# Tuning a minibinder against a DUF1850 protein

The target was a DUF1850 domain-containing protein from Pseudomonadota, or possibly one domain of it.

Target sequence: MSGLCLLSGALGAFLPAGSFTLAWLHSIEQVRWEEDWRIVAAGPAYVLQLDAARVHGSAAGMEPPPGARLRDGVWHYTADDLRVDTLDLAHSPYTAGYELCIDGHCRALSEYLTGIGSGPATIRLRGCEGPGD

Starting binder, 67 residues: MTEEEINKFLYKEIKIIYDDLMKEFKEIGGLSDETKFSIIANEARKAYPIYSQKKLKRILEKVVADN

Here is the predicted structure of the unmutated complex.
Amino acid sequence: MSGLCLLSGALGAFLPAGSFTLAWLHSIEQVRWEEDWRIVAAGPAYVLQLDAARVHGSAAGMEPPPGARLRDGVWHYTADDLRVDTLDLAHSPYTAGYELCIDGHCRALSEYLTGIGSGPATIRLRGCEGPGD
Amino acid sequence: MTEEEINKFLYKEIKIIYDDLMKEFKEIGGLSDETKFSIIANEARKAYPIYSQKKLKRILEKVVADN
């Protein structure tokens, strides 16, 4: 069974999901940003595919990327270079964290990794095979 | 915007993030250079997510080298 692995040092978690949303508060405008990702098989491995993003507010003075559409105060876009092998996300007491949403349920990213603590760490997201039973 | 103009804009913005966080890290102490870089790079991603992590890290490397 494939899904999403969260890894940090010796800690790991498996989420049996084909997609997820990564969300955070933009540090400048304090508005919610969301990215919708899919886990995609690519031969014997997996990649993460960005399908869409939503930006509430003005996007902190950035020009929207080509193809972005503004709808009801929210920018919607698909980005070039939409596939990555991993997402490396900082977990830190010095900066705001991410939320990870699966099937409409959002939790702080660190809540998926029991024992991570509050010290700085990197949480790596990647597609993976779940534990066999 | 041209790619050069984008890179100049991102350099300026990432330097602001770098300067702010390096002030905090100086008071905390005990953080490795790798940990500091990772935290700053991730804040840059959160502020400018339309650009790839690779591009933002490359610009941050230049900011680090210059300062």
């Amino acid at each position: 069974m494939s899904g999403l692995c969260l890894l940090s040092g010796a800690l790991g978690a498996f989420l049996p999901a084909g997609s997820f949303t990564l969300a955070w508060l933009h540090s400048i405008e304090q508005v919610r940003w969301e990215e919708d990702w899919r886990i995609v098989a690519a031969g014997p491995a997996y990649v993460l595919q960005l399908d869409a993003a939503r930006v509430h507010g003005s996007a902190a003075g950035m020009e929207p990327p080509p193809g972005a559409r503004l709808r009801d105060g929210v920018w919607h876009y698909t980005a070039d270079d939409l596939r990555v092998d991993t997402l490396d996300l900082a977990h830190s007491p010095y900066t705001a964290g991410y939320e990870l949403c699966i099937d409409g349920h959002c939790r702080a990213l660190s809540e998926y990794l029991t024992g991570i603590g509050s010290g700085p760490a990197t949480i790596r997201l990647r597609g993976c095979e779940g534990p066999g039973d | 915007m041209t790619e050069e103009e984008i890179n100049k804009f991102l350099y300026k913005e990432i330097k602001i993030i770098y300067d702010d966080l390096m002030k905090e890290f100086k008071e905390i102490g005990g953080l490795s250079d790798e940990t500091k870089f990772s935290i700053i790079a991730n804040e840059a991603r959160k502020a400018y997510p339309i650009y790839s992590q690779k591009k933002l890290k490359r610009i941050l490397e230049k900011v680090v080298a210059d300062n």

The site combined target strand residues, including Trp24, Trp33, Glu35 and Tyr98, with loop residues such as Met62, Ser92 and Tyr94. The binder met it mainly through helix 2 and the following loop. All structures and outcomes here were computed rather than measured, with each mutation's effect inferred from a predicted interface. Every mutation was in the binder, and each mutant was compared with the best design so far, called the reference.

## 1. Y48H

Y48H changed a loop tyrosine that rested against target Met62. The mutation raised predicted affinity, and the mutant became the reference. His48 made no lasting target contact, and binder Ala47 and Gln53 lost hydrogen bonds, while binder Ile50 reached target Pro66. These contacts did not readily explain the gain.

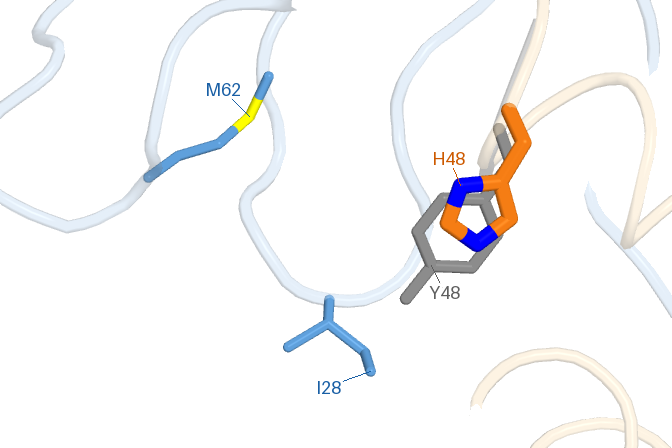
Y48H near target Ile28 and Met62, with the old side chain gray, the new one orange and target residues blue. Each close-up shows one of several predicted models, with close polar atoms joined by dashes; some don't hold up in repeat predictions, and the text doesn't count them.

## 2. I39M and S52N

Binder Ile39, on helix 2, touched target Ser92, and loop Ser52 touched target Asp81. The I39M/S52N mutant was expected to bind far less tightly than the reference and was dropped. It could not be placed reliably on the target, and neither mutation could be blamed separately.

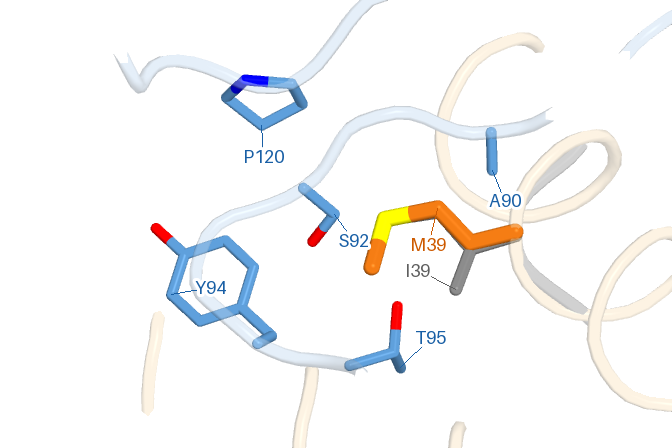
I39M beside target Ala90, Ser92 and Tyr94.

## 3. K46F and I50A

Binder Lys46, on helix 2, lay against target Trp24 and Tyr98. Its backbone hydrogen-bonded to Trp24, and it also bonded to the backbone of target Ala96. Binder Ile50 touched target Pro66 and Tyr77 and shared a backbone hydrogen bond with target Asp80. Together, K46F and I50A seemed highly unfavorable to modelled binding and were discarded. No dependable pose emerged, and lost packing at either position might have been responsible.

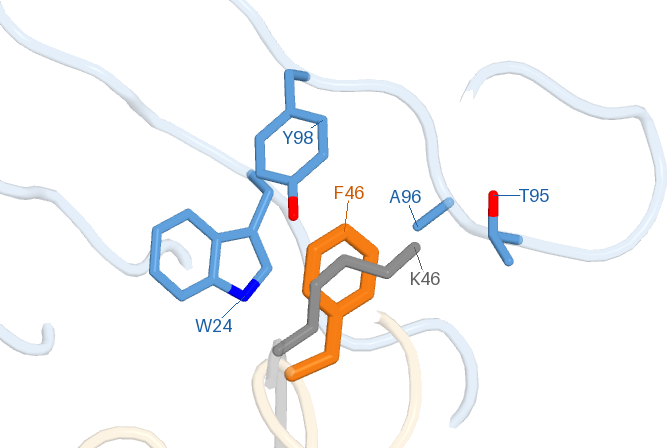
K46F beside target Trp24, Ala96 and Tyr98.

## 4. K62E

K62E reversed a charge on helix 3, at a position without persistent target contact. It left predicted affinity about unchanged and was not kept. Glu62 also made no lasting contact, which probably explained the tolerance, although binder Ser52 lost touch with target Asp81.

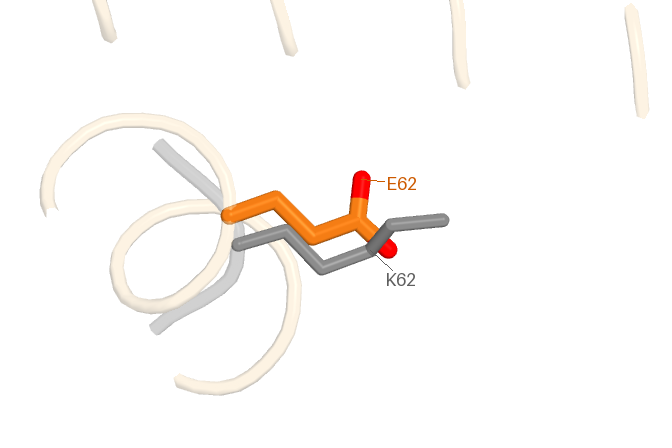
K62E, with no target residue near enough to draw.

## 5. K46E and I50Q

K46E put an acid where lysine had met target Trp24 and Tyr98, and I50Q put an amide where isoleucine had met target Pro66 and Tyr77. This mutant was predicted to bind much more weakly, so the reference stood. With both changed and no trustworthy pose, the cause remained open.

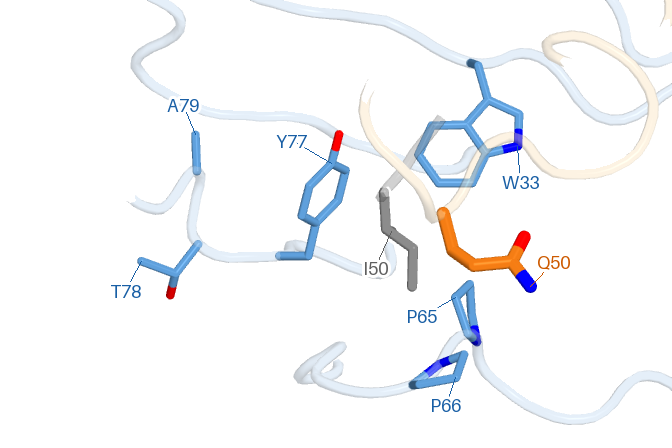
I50Q among target Pro65, Pro66 and Tyr77.

## 6. I39Y and I50T

I39Y enlarged the side chain next to target Ser92, while I50T shortened the one against target Pro66 and Tyr77. In the prediction, the pair appeared very damaging to binding and was rejected. The binder's placement was uncertain, so crowding at position 39 and lost packing at 50 were only possibilities.

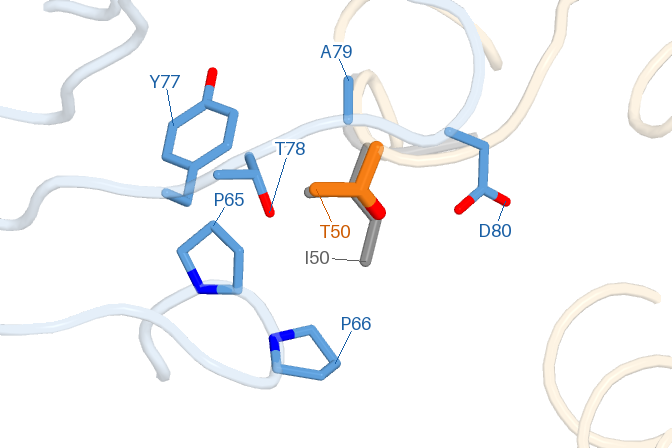
I50T near target Pro66, Tyr77 and Asp80.

## 7. E24Q and Q53Y

Binder Glu24, on helix 1, grazed target Tyr94, and binder Gln53, on helix 3, brushed target Asp81, Leu87 and Asp88. E24Q with Q53Y increased computed affinity, and both were carried forward. Gln24 still only skimmed Tyr94, while the backbone of Tyr53 hydrogen-bonded to Asp81. That bond may have helped, but neither mutation was tested alone.

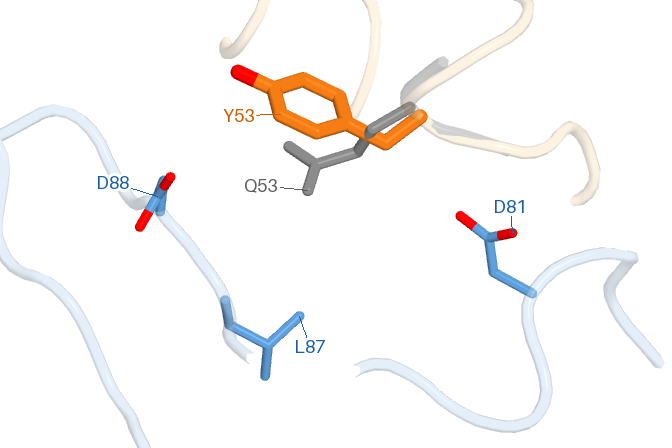
Q53Y beside target Asp81, Leu87 and Asp88.

## 8. R45D and K46V

Binder Arg45 formed a salt bridge with target Glu35, and its neighbor Lys46 leaned on target Trp24 and Tyr98. The R45D/K46V mutant was expected to bind far less tightly than the reference and was set aside. It had no reliable pose. Aspartate might have repelled Glu35, and valine lacked lysine's reach, but their effects could not be separated.

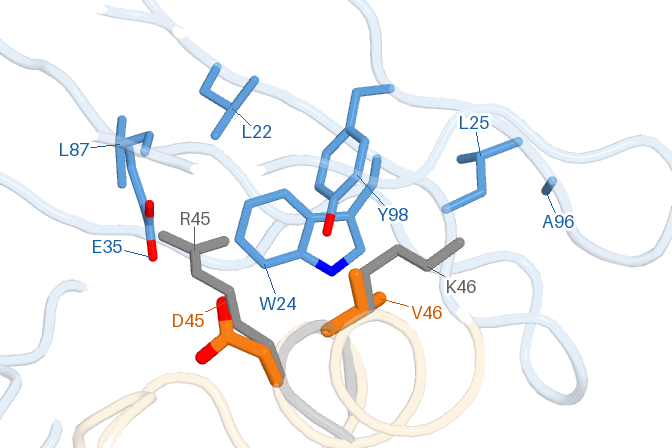
R45D and K46V laid onto the earlier pose, near target Trp24, Glu35 and Tyr98.

## 9. I50Q

I50Q alone replaced the isoleucine that now touched target Pro65, Pro66 and Tyr77 and bonded backbone to backbone with target Asp80. It seemed favorable to predicted binding and entered the reference. Gln50 kept all these contacts except Pro66, and the backbone of binder Ser52 gained a hydrogen bond to Asp80, perhaps seating the loop better. In hindsight, K46E was the likelier problem in mutant 5.

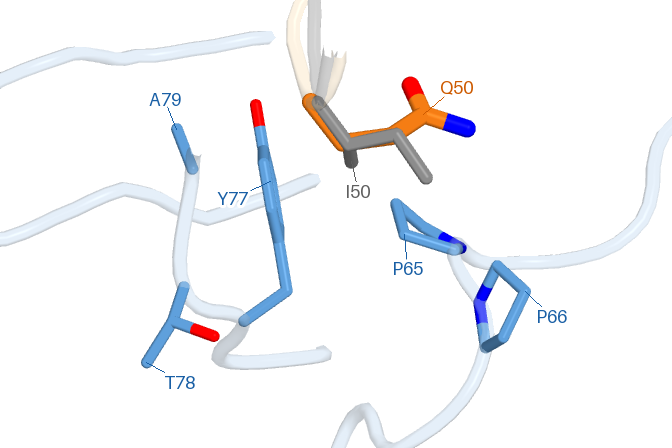
I50Q beside target Pro65, Pro66 and Tyr77.

## 10. P49M and Y51K

In the binder's loop, Pro49 nestled against target Trp24 and Trp33, while Tyr51 scarcely reached target Asp80. P49M with Y51K sharply lowered predicted affinity, and neither was kept. No convincing pose was found. Proline restricts the backbone and stacks well on aromatic rings, so its loss was a plausible cause, though not isolated here.

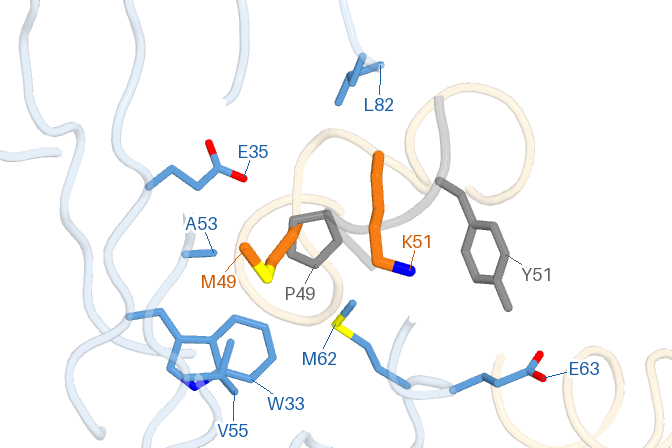
P49M and Y51K with target Trp33, Glu35, Met62 and Leu82.

## 11. L31R and S38G

Binder Leu31, in the loop before helix 2, lay against target Tyr94, and binder Ser38 lightly touched target Ala90 and Thr122. The L31R/S38G mutant was modelled as binding much less tightly and was dropped. In a shifted pose, Arg31 hydrogen-bonded to Thr122 and Gly38 grazed target Asp88. Binder Phe25 and Ile28 left Tyr94. Glycine may have loosened the helix, but the contacts did not single out a cause.

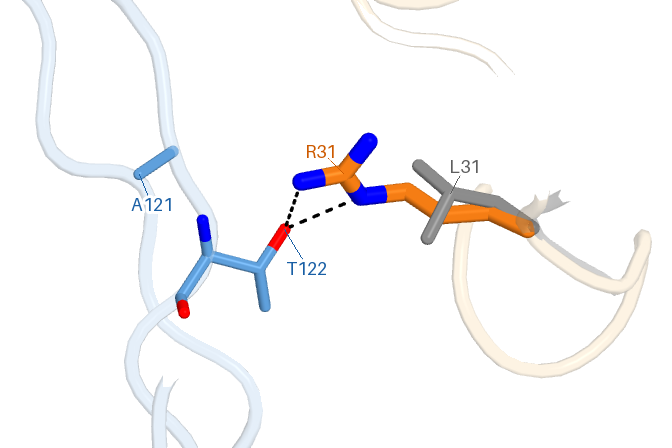
L31R near target Ala121 and Thr122, with the old binder laid onto the new pose.

## 12. N42Y and Y51H

Binder Asn42, on helix 2, hydrogen-bonded to target Tyr98 and the backbones of target Asp88 and Ala90, and also touched the intervening Leu89. Binder Tyr51 just reached target Asp80. N42Y with Y51H appeared strongly unfavorable to computed binding, leaving the reference in place. The pose shifted, and His51 had no stable contact. Tyr42 met target Leu22, Leu87, Leu89 and Tyr98 and bonded to target Glu35. The bulky ring may have been a poor substitute for a small amide bonded to the target backbone, although Y51H could have contributed.

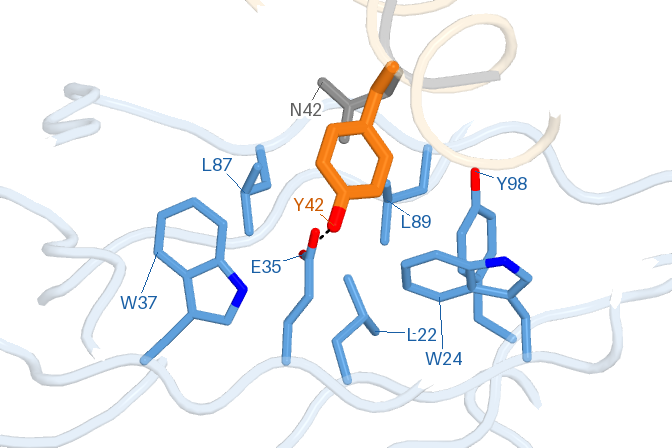
N42Y among target Glu35, Leu89 and Tyr98, with the old binder laid onto the new pose.

## 13. E43N

E43N shortened and neutralized a helix 2 residue that rested on target Thr95. It lowered predicted affinity and was not retained. Asn43 only brushed target Ala90 and Tyr98, and the binder shifted, taking its Phe25, Ile28 and Leu31 off target Tyr94 while its Gln24 and Glu27 gained contacts. This exchange did not clearly explain the loss; asparagine's weak preference for helices may have mattered.

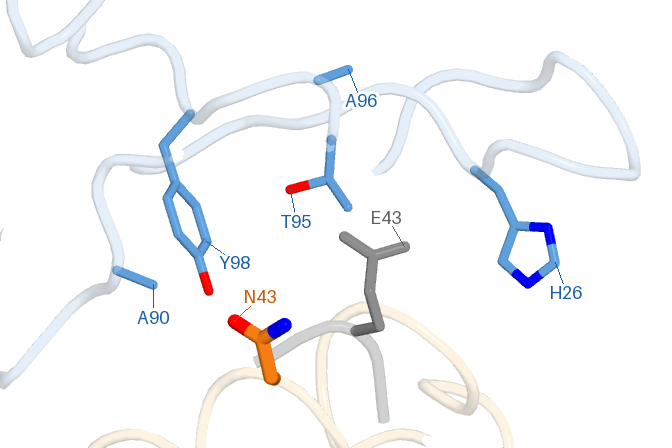
E43N near target Ala90, Thr95 and Tyr98.

## 14. P49M

P49M, now alone, removed the proline ring lying against target Trp24 and Trp33. The mutant was predicted to bind far more weakly than the reference and was rejected. It had no dependable placement, so this mutation sufficed for the kind of loss seen in mutant 10. Flexible methionine probably could not hold the loop's shape.

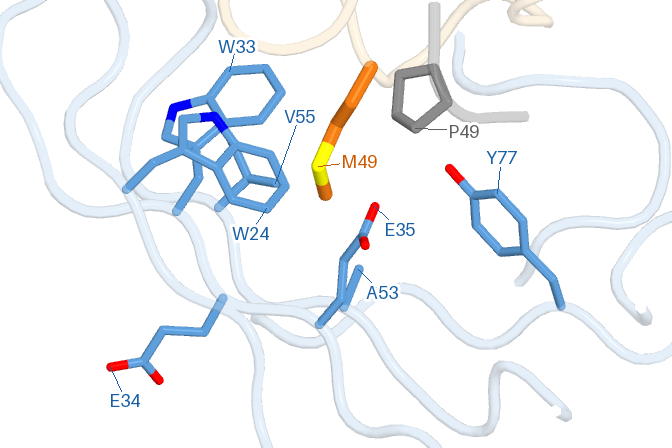
P49M beside target Trp24, Trp33 and Tyr77.

## 15. K46E

K46E alone reversed the charge of the residue that met target Trp24, Tyr98 and the Ala96 backbone. It seemed highly unfavorable to modelled binding and was discarded. In a shifted pose, Glu46 still touched Trp24 and bonded through its backbone to target His26, but the Tyr98 and Ala96 contacts were gone. Unlike lysine's amine, a carboxylate cannot donate a hydrogen bond to a backbone carbonyl, which likely contributed.

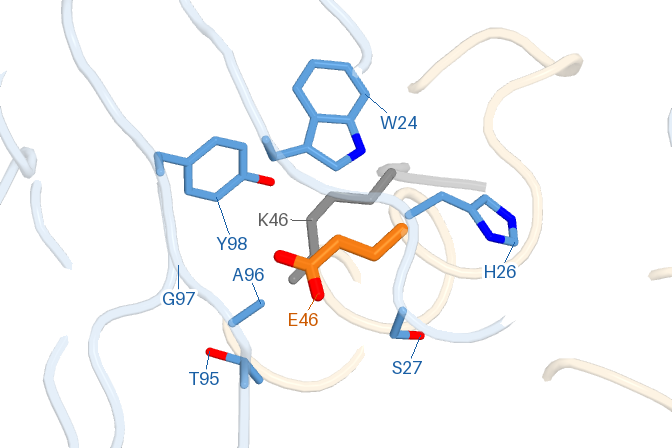
K46E among target Trp24, His26, Ala96 and Tyr98.

## 16. K46T

K46T put a short, branched side chain where lysine had stretched along target Trp24 and Tyr98. It greatly reduced computed affinity, and the reference stayed. No reliable pose remained. Threonine is uncharged, suggesting that the trouble at this position went beyond adding an acid.

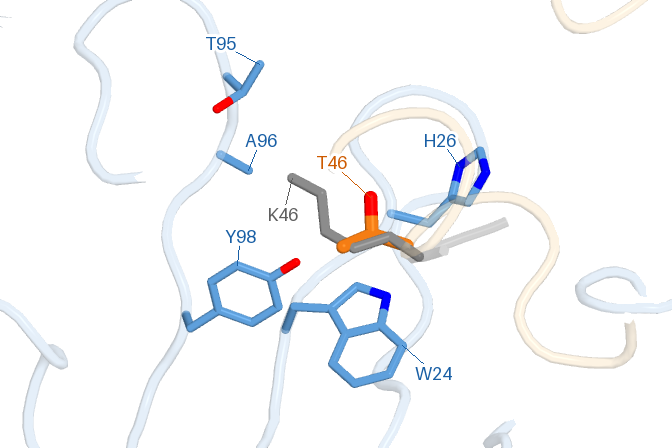
K46T near target Trp24, Ala96 and Tyr98.

## 17. P49L

P49L offered target Trp24 and Trp33 a branched hydrocarbon in place of proline. This mutant was expected to bind much less tightly and was dropped. Like the methionine mutant, it could not be positioned with confidence. Hydrophobicity apparently did not replace proline's compact shape and constrained backbone.

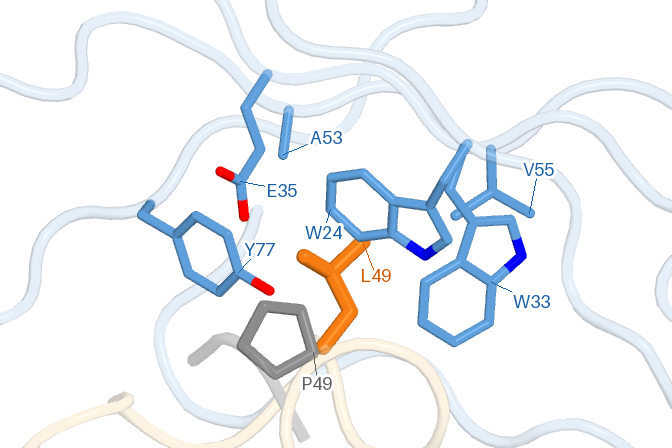
P49L beside target Trp24, Trp33 and Val55.

## 18. K46F

K46F, without I50A this time, replaced the lysine beside target Trp24, Ala96 and Tyr98 with an aromatic residue. It appeared very unfavorable to predicted binding and was not kept. The binder took a different pose, with Phe46 against target Leu22, Trp24, Glu35, Leu89 and Tyr98 but without lysine's hydrogen bonds. The site seemed to need both a slender chain for packing and a hydrogen-bond donor at its tip.

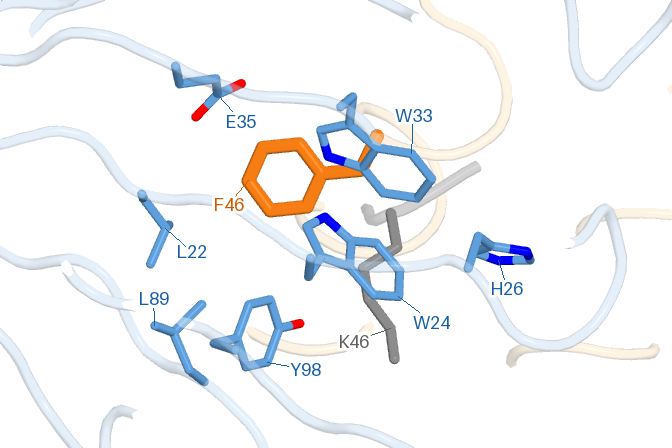
K46F among target Leu22, Trp24, Leu89 and Tyr98.

## 19. I39V and E43A

I39V and E43A trimmed helix 2 side chains that touched target Ser92 and Thr95, respectively. Together they raised predicted affinity, and the mutant became the reference. The pose shifted, placing Val39 against target Asp88, Ala90 and Thr122, with Ala43 grazing target Tyr98. Binder Phe25, Ile28 and Leu31 left target Tyr94, while binder Gln24 bonded to target Ser92 and joined binder Glu27 against target Pro120. Smaller side chains may have let the helix settle, though neither mutation earned separate credit. Similar shifts accompanied losses in mutants 11 to 13, so movement alone did not explain the gain.

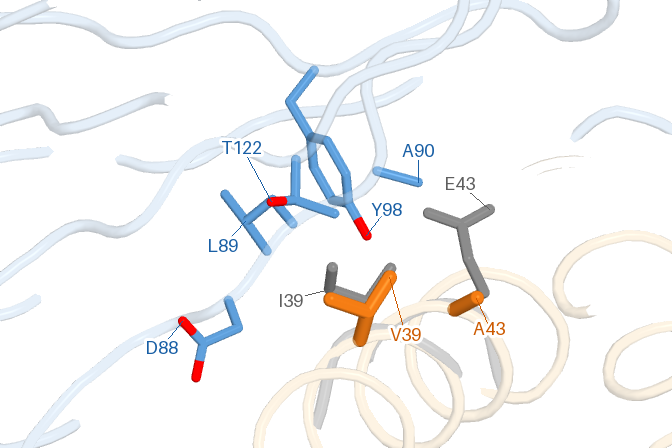
I39V and E43A near target Asp88, Ala90, Tyr98 and Thr122, with the old binder laid onto the new pose.

## What the target wanted from a binder

Mutant 19 was the best design overall. It carried E24Q, I39V, E43A, Y48H, I50Q and Q53Y, and was predicted to bind far better than the start, with a confidently modelled interface.

Final binder: MTEEEINKFLYKEIKIIYDDLMKQFKEIGGLSDETKFSVIANAARKAHPQYSYKKLKRILEKVVADN

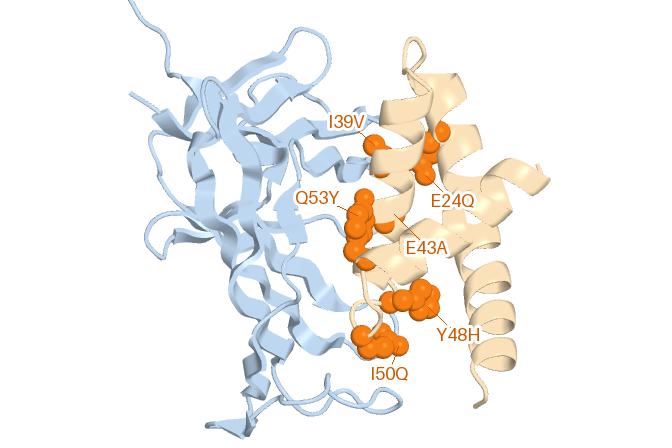
The final complex, with the target pale blue, the binder pale orange and side chains that differ from the start as orange spheres.

The predictions most clearly favored lysine at binder position 46, lying along target Trp24 and Tyr98 and bonding to the Ala96 backbone, and proline at 49, against target Trp24, His26 and Trp33. Every replacement tried at either position fared far worse. On evidence from paired mutations only, they also favored keeping binder Arg45 opposite target Glu35 and the small amide of binder Asn42 at the backbone of target Asp88.

Around this core, the predictions favored polar histidine and glutamine at binder loop positions 48 and 50, valine at 39 together with alanine at 43, and glutamine at 24 together with tyrosine at 53. They argued against asparagine at 43, against the combinations that enlarged position 39, and against arginine at 31 with glycine at 38. Above all, they discouraged trading the lysine's hydrogen bonds or the proline's rigidity for more hydrophobic bulk, even on this aromatic surface.